Our target is the small ribosomal subunit protein uS17 from Leptonema illini: MKERNKNLRIVQGRVVSDAMDKTRVILLETFYTHPKFRKIVKVSRRLKIHDERNESKKDDIVQAVETRPLSRQKRHRLFKIIQRGQI

Our starting binder is this nanobody: QVQLVESGGGLVQAGGSLRLSCAASGFTSSINQMGWYRQAPGKEREFVAAISWSDGSTYYADSVKGRFTISRDNAKNTVYLQMNSLKPEDTAVYYCAVLVPDPRDPPYSYLYWGQGTQVTVSS

The predicted pose of the binder on its target:
């Protein structure tokens, strides 16, 4: 890439809680092949992200970026909403 | 190294159509997702559409649903954006983007951008 790039490190997940002001909980799902049983295991992880303007709502699909810690438990912020969860 | 080559931008009258293409190369691992973002002058870059490489699921910003269609050609690592019923507010630089998994930490991916292609919709 010749232009100044923006190599953002991103997670993508579904908002499962929008109850807190400026904070959302997103669900991340990772798939891993168990070496002994040779089957795919779904591993889920919850992550708090900062949403300064309260833009995302429950069931939205969002991308979040790593940031400097905003609190003890928030180290990510909302980057983009890629799908609204209505219906 | 990762390279993205966009094409298909241009000038079109409102109500018209354009088709954007983006070919990706230089990946040593699988692609997670490819898509399009756009940025109008003086505005933040916004999400437009994306398609998951694993299962073909599509995502669209509300502002383009029903008018834009994203598709892919897996064999060529190429994504297409068919833009119909274009409006002046669709005027922007459209950036191809790819998410490439971080092999050391699978929940994370690195986002790479193309150089952008200008789309201008006149009234």
């Amino acid at each position: 890439m010749k232009e100044r790039n923006k190599n953002l490190r991103i997670v993508q997940g579904r908002v499962v809680s929008d109850a807190m002001d400026k904070t959302r909980v997103i669900l991340l799902e990772t798939f891993y092949t168990h070496p002994k049983f040779r089957k795919i295991v779904k591993v889920s992880r919850r992550l708090k992200i900062h949403d300064e303007r309260n833009e995302s709502k429950k069931d939205d699909i969002v991308q979040a970026v790593e940031t400097r810690p905003l609190s003890r438990q928030k180290r990510h912020r909302l980057f983009k909403i890629i799908q609204r969860g209505q219906i | 190294q990762v390279q993205l080559v966009e094409s298909g931008g241009g000038l079109v009258q409102a109500g018209g159509s354009l088709r954007l293409s983006c070919a990706a190369s230089g990946f040593t691992s699988s692609i997670n997702q490819m898509g399009w973002y756009r940025q109008a002058p003086g505005k933040e870059r916004e999400f437009v559409a994306a398609i998951s490489w694993s299962d073909g699921s599509t995502y669209y910003a509300d502002s383009v649903k029903g008018r834009f269609t994203i598709s892919r050609d897996n064999a060529k690592n190429t994504v297409y954006l068919q833009m119909n019923s274009l409006k002046p507010e669709d005027t922007a630089v459209y950036y191809c983007a790819v998410l490439v998994p971080d092999p050391r930490d699978p929940p994370y991916s690195y986002l790479y951008w193309g150089q952008g292609t200008q789309v201008t919709v006149s009234s």

The site lies mainly on the target's strands, around Leu8 to Gln12, Leu28 to Thr30, Val43 to Arg45, Gln63 and Phe79 to Gln83. The nanobody meets it with its CDR loops and part of its framework. We number sequentially along each chain, without an antibody numbering scheme.

All the structures and binding effects here are computed, and none has been tested experimentally. Each step starts from the best design so far, the parent, and we carry replacements forward only when they improve on it.

## Step 1: Q33Y

We begin in the binder's CDR1, where Gln33 hydrogen-bonds to the target's Gln12. Our calculations indicate that Q33Y strongly disfavors complex formation. The variant has no reliable placement on the target, perhaps because a rigid ring fits poorly where the flexible amide sits.

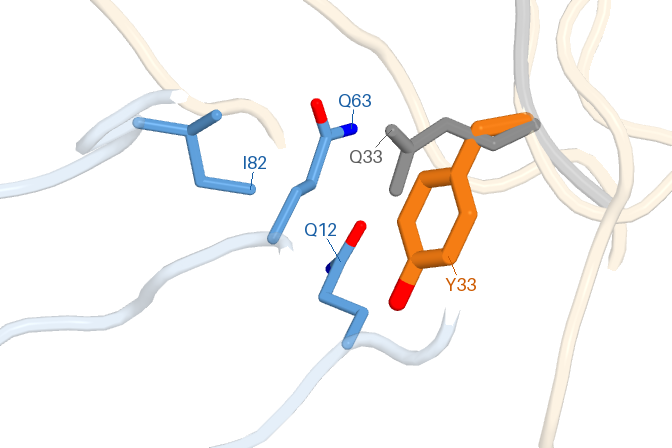
Q33Y laid onto the parent's pose near target Gln12, Gln63 and Ile82, with the old side chain gray, the new one orange and target residues blue. Here and below, any dashes link polar atoms that lie close in one sampled model; the text goes by what most predictions agree on, which may be fewer bonds.

## Step 2: Y110D

In CDR3, Tyr110 rests against the target's Arg9. Comparing Y110D with the parent, predicted binding favors the variant, which becomes our new parent. Asp110 only grazes target Lys6, Leu8 and Arg9, and binder Trp113 loses contact with Lys6. A negative charge may be one way to suit this basic patch, but the contacts alone don't explain the gain.

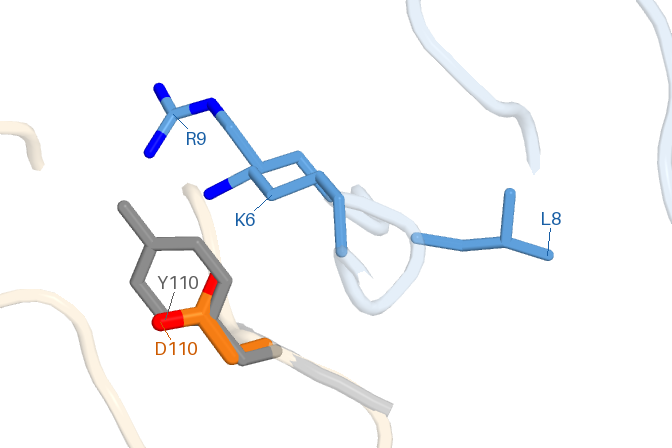
Y110D beside target Lys6, Leu8 and Arg9.

## Step 3: L111Y

Next door, Leu111 pairs its backbone with the target's Leu8 and nestles against Leu8, Ile10 and Phe79. Following L111Y, the complex shows severely impaired binding in the model. Tyrosine keeps the backbone bond but loses Phe79, and binder Asp62 loses target Arg84. This hydrophobic patch probably accommodates leucine better than a long ring with a polar tip.

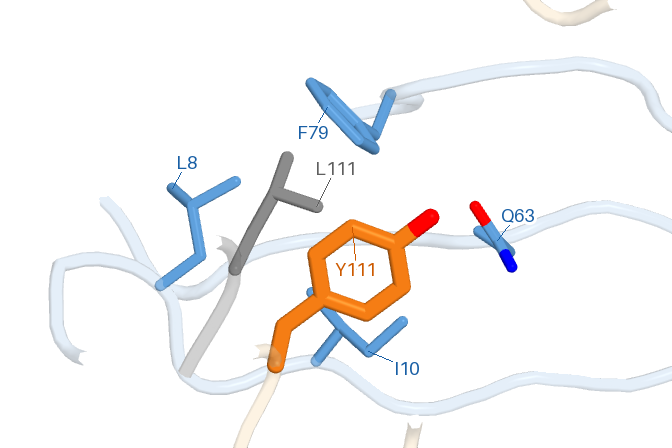
L111Y among target Leu8, Ile10, Gln63 and Phe79.

## Step 4: D105Q

Asp105, also in CDR3, forms a salt bridge with the target's Arg9. The model suggests that D105Q leaves affinity far lower than before. No dependable complex emerges, so we can't tell whether the lost charge or a change in loop shape is responsible.

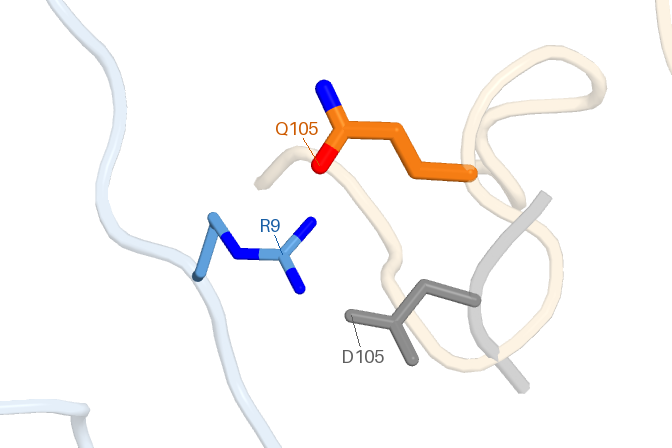
D105Q laid onto the parent's pose, with target Arg9.

## Step 5: P107Y

The binder's Pro107 only brushes target Ile10, Val11, Leu28, Thr30 and Arg45. For binding, P107Y is predicted to be beneficial, and we carry it forward.

Tyrosine lies across target Leu28, Thr30, Ser44 and Arg45 and hydrogen-bonds to the Ser44 backbone, while binder Pro106 settles against Thr30. Covering this surface seems to outweigh losses elsewhere: the binder's Phe47 leaves Lys80, its Leu111 leaves Phe79, and its Asp105 gives up the salt bridge, which is apparently dispensable here.

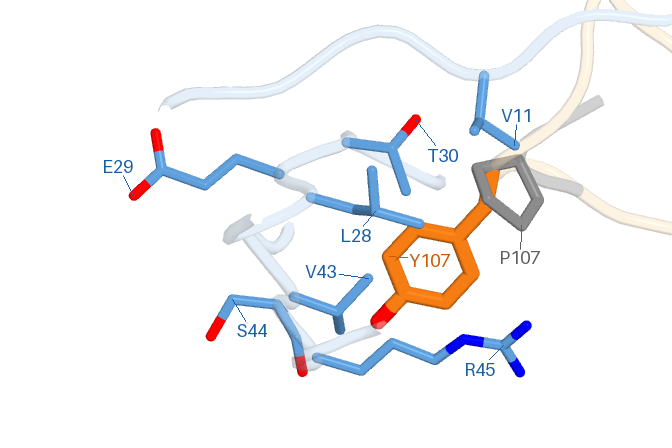
P107Y with target Leu28, Thr30, Ser44 and Arg45.

## Step 6: S52I/D55N/D110W

Ser52 and Asp55 in CDR2 have no lasting target contact, and Asp110 skims target Asn7, Leu8 and Arg9. We calculate that S52I/D55N/D110W is about neutral toward complex formation, so the parent stays.

Trp110 now lies against all three of those residues, Ile52 grazes target Gln12, and Asn55 stays clear. Binder Leu111 trades Ile10 for Phe79. The tryptophan's packing may compensate for lost charge, but we can't separate the three effects.

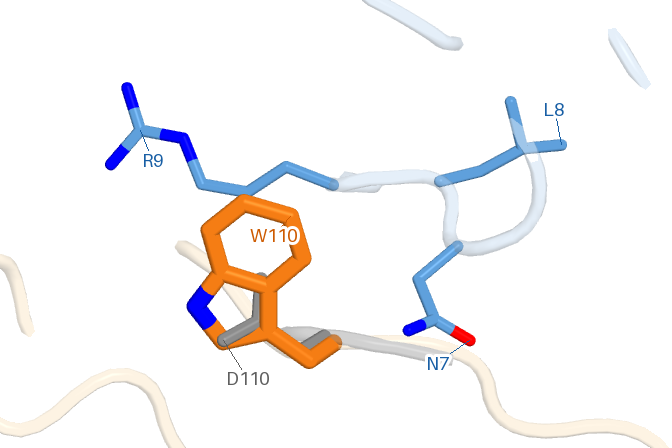
D110W against target Asn7, Leu8 and Arg9.

## Step 7: Y59F/S109L/L111E

In CDR2, Tyr59 touches target Ile61, Ile82 and Gln83. Binder Ser109 and Leu111 pair backbones with target Ile10 and Leu8 respectively, and Leu111 also leans on Ile10. Between Y59F/S109L/L111E and the parent, the parent has a large advantage in predicted binding. The variant has no trustworthy pose. Putting a charge into a hydrophobic patch at 111 is a plausible cause, though any of the three could contribute.

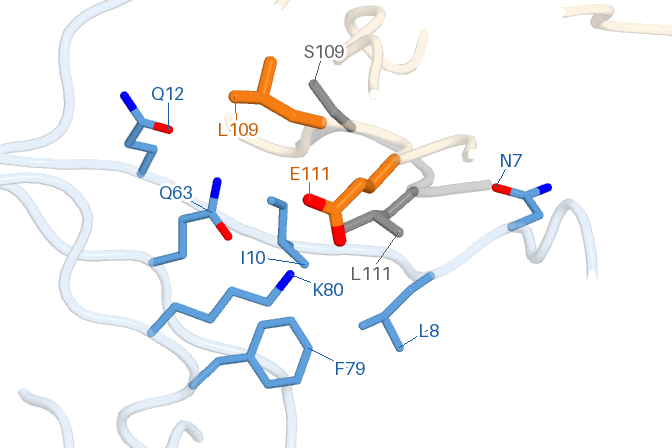
L111E and S109L near target Leu8, Ile10 and Phe79.

## Step 8: Q33H

We return to the binder's Gln33 and its hydrogen bond to target Gln12. After Q33H, predicted binding is sharply impaired. Histidine keeps that bond, while binder Phe47 regains Lys80 and Tyr59 loses Ile61. These shifts hardly explain so large a drop, but as with tyrosine, a ring seems a poor substitute for glutamine.

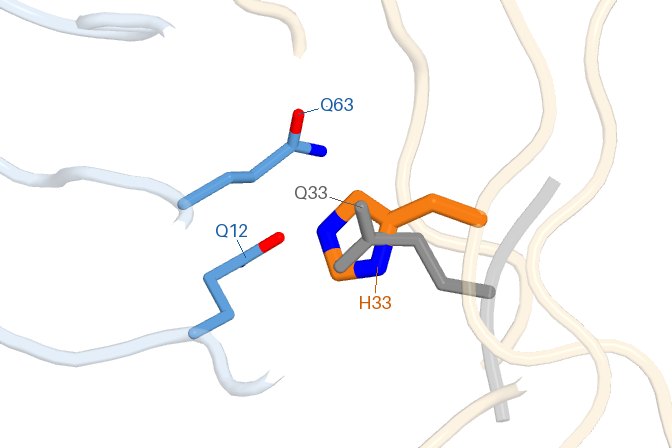
Q33H with target Gln12 and Gln63.

## Step 9: Y107T

The binder's Tyr107 covers target Leu28, Thr30, Ser44 and Arg45 and bonds to the Ser44 backbone. The model puts affinity lower after Y107T. Threonine reaches only Leu28, so it is probably too short for this surface. Binder Pro106 also loses its packing on Thr30, and Tyr59 leaves Ile61, although Leu111 regains Phe79.

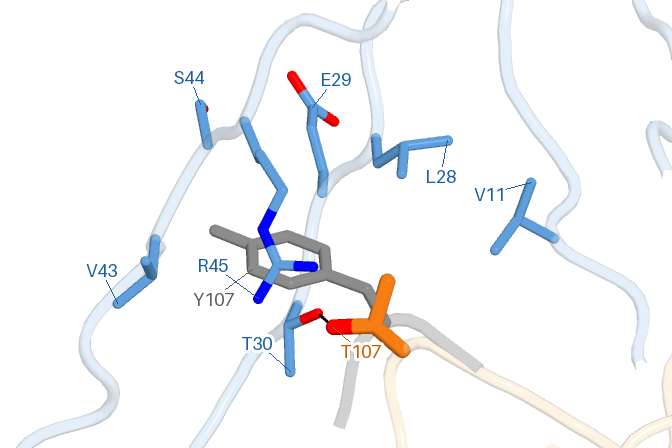
Y107T with target Leu28, Thr30, Ser44 and Arg45.

## Step 10: Y107D

We start again from Tyr107, with the same contacts. For binding, Y107D is predicted to be detrimental. Aspartate makes a hydrogen bond to target Thr30 and a salt bridge with Arg45, but gives up Leu28 and Ser44. Even well-matched polar contacts seem to be worth less here than the ring's broad coverage.

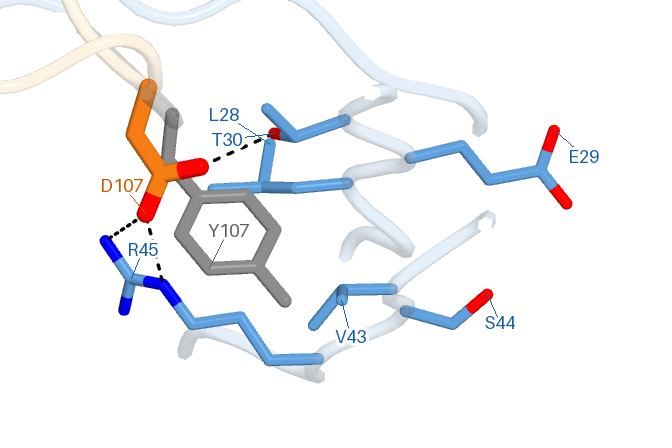
Y107D with target Leu28, Thr30, Ser44 and Arg45.

## Step 11: S109E

The binder's Ser109 holds target Ile10 through a hydrogen bond between their backbones. Our calculations indicate that S109E heavily disfavors the complex, and they cannot place the variant with confidence. Glutamate has the same backbone, so its larger, charged side chain may be hard to accommodate where the chains pair.

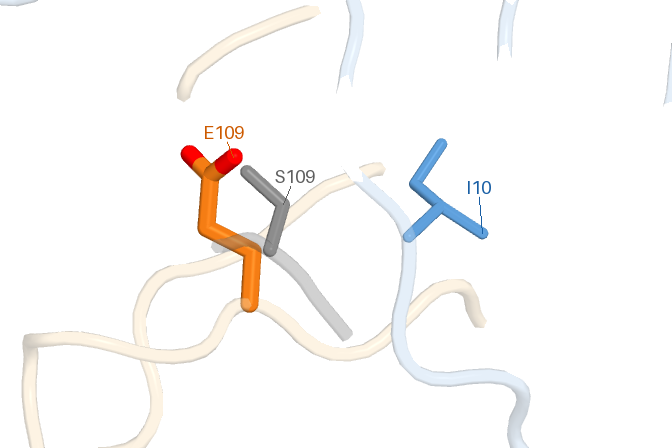
S109E laid onto the parent's pose, with target Ile10.

## Step 12: Q33W/Y107P/D110Y

Here binder Gln33 bonds to target Gln12, Tyr107 spans the surface from Leu28 to Arg45, and Asp110 skims Asn7 to Arg9. Setting Q33W/Y107P/D110Y against the parent, predicted binding favors the parent by a wide margin.

Trp33 keeps the hydrogen bond, Pro107 retains only Arg45, Tyr110 touches Asn7 and Arg9, and the binder's Asp105 salt bridge returns. We have undone both earlier gains and put another ring at 33, so all three replacements are suspects.

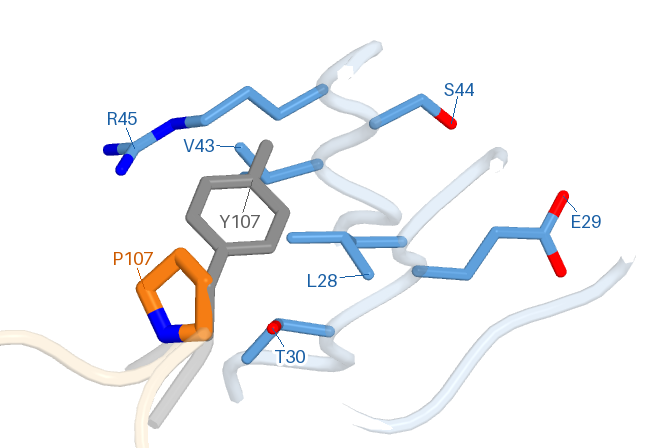
Y107P with target Leu28, Thr30, Ser44 and Arg45.

## Step 13: P106Y/Y108W/S109Y

In CDR3, Pro106 rests on target Thr30 and bonds to it through its backbone. Tyr108 touches target Arg9, Val11, Glu66 and His76, hydrogen-bonding to the last, and Ser109 pairs with Ile10. With P106Y/Y108W/S109Y, the complex shows greatly impaired binding in the model.

Tyr106 hardly reaches Thr30, and Trp108 gains Ile10 but loses Glu66 and the His76 bond. Tyr109 keeps its backbone pairing, while binder Gln33 lets go of Gln12. The combined bulk may distort the loop.

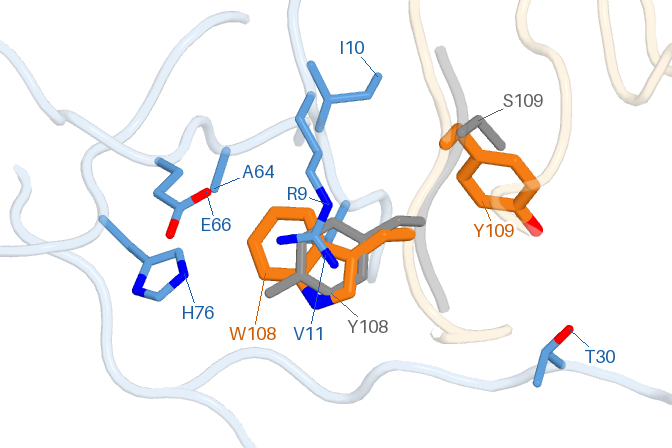
Y108W and S109Y near target Arg9, Ile10, Val11, Glu66 and His76.

## Step 14: S57N

Ser57, in CDR2, makes no persistent contact with the target. The model suggests that S57N leaves affinity about where it was, and we keep the parent. Asparagine also stays clear of the target, which probably explains the indifference.

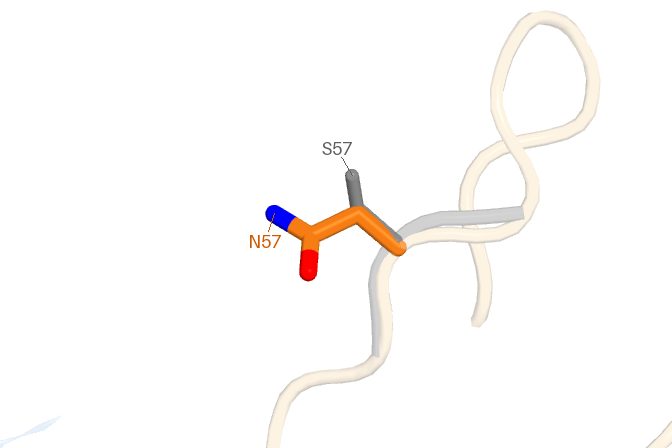
S57N, with no target residue close enough to draw.

## Step 15: Y112K

Tyr112, in CDR3, leans on the target's Asn7. For binding, Y112K is predicted to be roughly neutral, so we leave it behind. Lysine only grazes Asn7, suggesting that this contact contributes little.

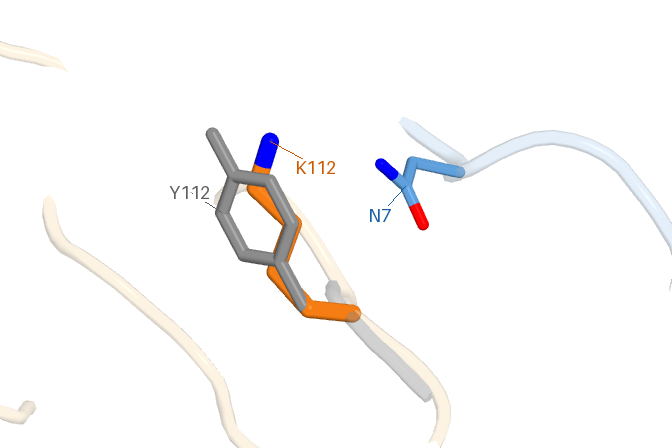
Y112K beside target Asn7.

## Step 16: D102S

The binder's Asp102 forms a salt bridge with target Arg9. By our calculations, D102S is essentially neutral toward complex formation, and the parent stands. Serine scarcely reaches Arg9, while binder Phe47 regains Lys80 and Pro106 loses its packing on Thr30. Perhaps the bridge barely repays the cost of taking its charges out of water.

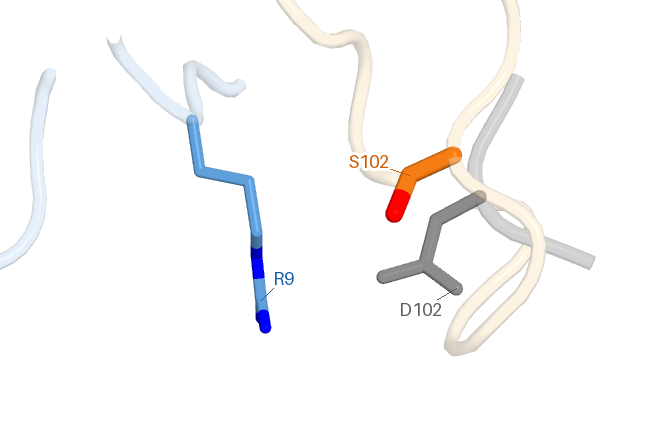
D102S beside target Arg9.

## Step 17: S29F/L99F/D110W

Ser29 in CDR1 has no regular target contact. In CDR3, Leu99 touches target Ile10, and Asp110 skims Asn7, Leu8 and Arg9. Comparing S29F/L99F/D110W with the parent, the advantage in predicted binding goes to the variant, and we keep all three.

Phe29 stays off the target, Phe99 reaches Gln63 as well as Ile10, and Trp110 lies along Asn7 to Arg9. Binder Phe47 and Leu111 recover Lys80 and Phe79. Fuller packing is the likely reason, but no single replacement can take the credit, especially as D110W was also part of the tie in step 6.

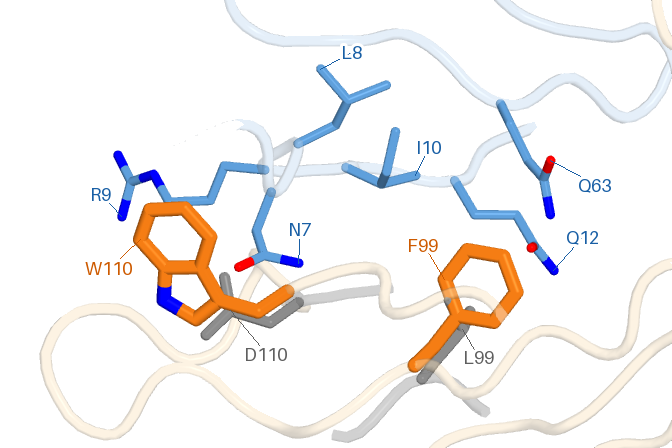
D110W and L99F with target Asn7, Leu8, Arg9, Ile10 and Gln63.

## Step 18: L111A

The binder's Leu111 now makes backbone bonds to target Asn7 and Leu8 and sits against Leu8, Ile10 and Phe79. Following L111A, predicted binding is impaired. Alanine keeps only the Leu8 backbone bond, and binder Phe99 loses Gln63. It probably underfills the patch that tyrosine fitted poorly.

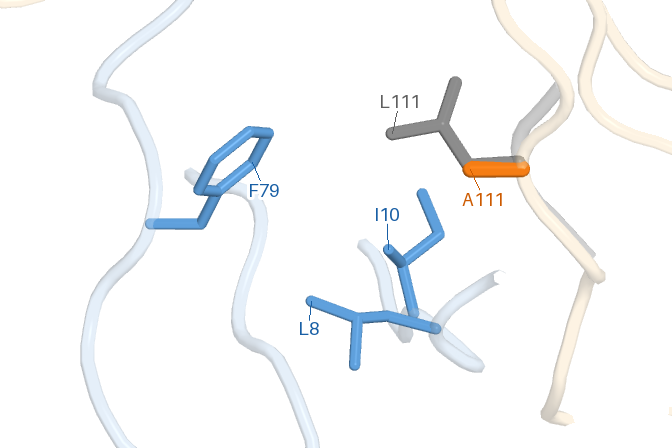
L111A with target Leu8, Ile10 and Phe79.

## What the target wants

Our best design comes from step 17, carries S29F/L99F/P107Y/Y110W relative to the start, and is predicted to bind far better, with a confidently modeled interface: QVQLVESGGGLVQAGGSLRLSCAASGFTFSINQMGWYRQAPGKEREFVAAISWSDGSTYYADSVKGRFTISRDNAKNTVYLQMNSLKPEDTAVYYCAVFVPDPRDPYYSWLYWGQGTQVTVSS

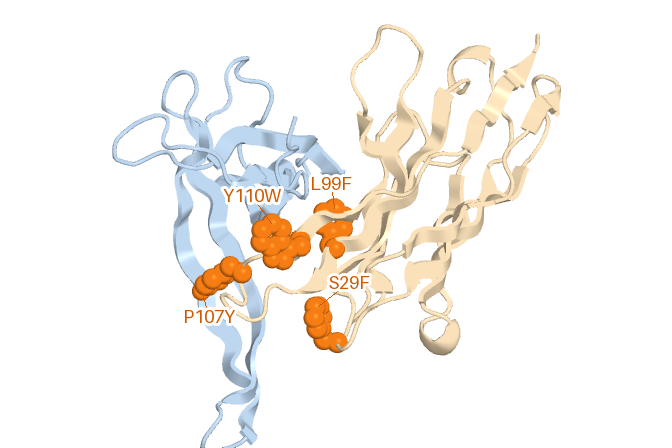
The final complex, with the target pale blue, the binder pale orange and the side chains that differ from the start as orange spheres.

The predictions favor a CDR3 that pairs backbones with the target's Leu8 and Ile10, using a small serine at binder position 109 and a leucine at 111 that also reaches Phe79. At 107 they favor a tyrosine spread across target Leu28, Thr30, Ser44 and Arg45. They also favor keeping Gln33 opposite target Gln12, and keeping Asp105 even though its salt bridge doesn't persist.

Phe99 and Trp110 add packing, with support only in combination, and aspartate also suits 110. Binder Pro106 and Tyr108 hold target Thr30 and His76, while Tyr37, Arg45, Phe47, Tyr59 and Trp113 cover target Gln63 and the Phe79 to Gln83 strand, though none of these was replaced alone. Binder positions 57, 102 and 112 each tolerate the replacement tried.

The predictions argue against rings at 33, short side chains at 107, glutamate at 109, and either shrinking Leu111 or swapping it for tyrosine.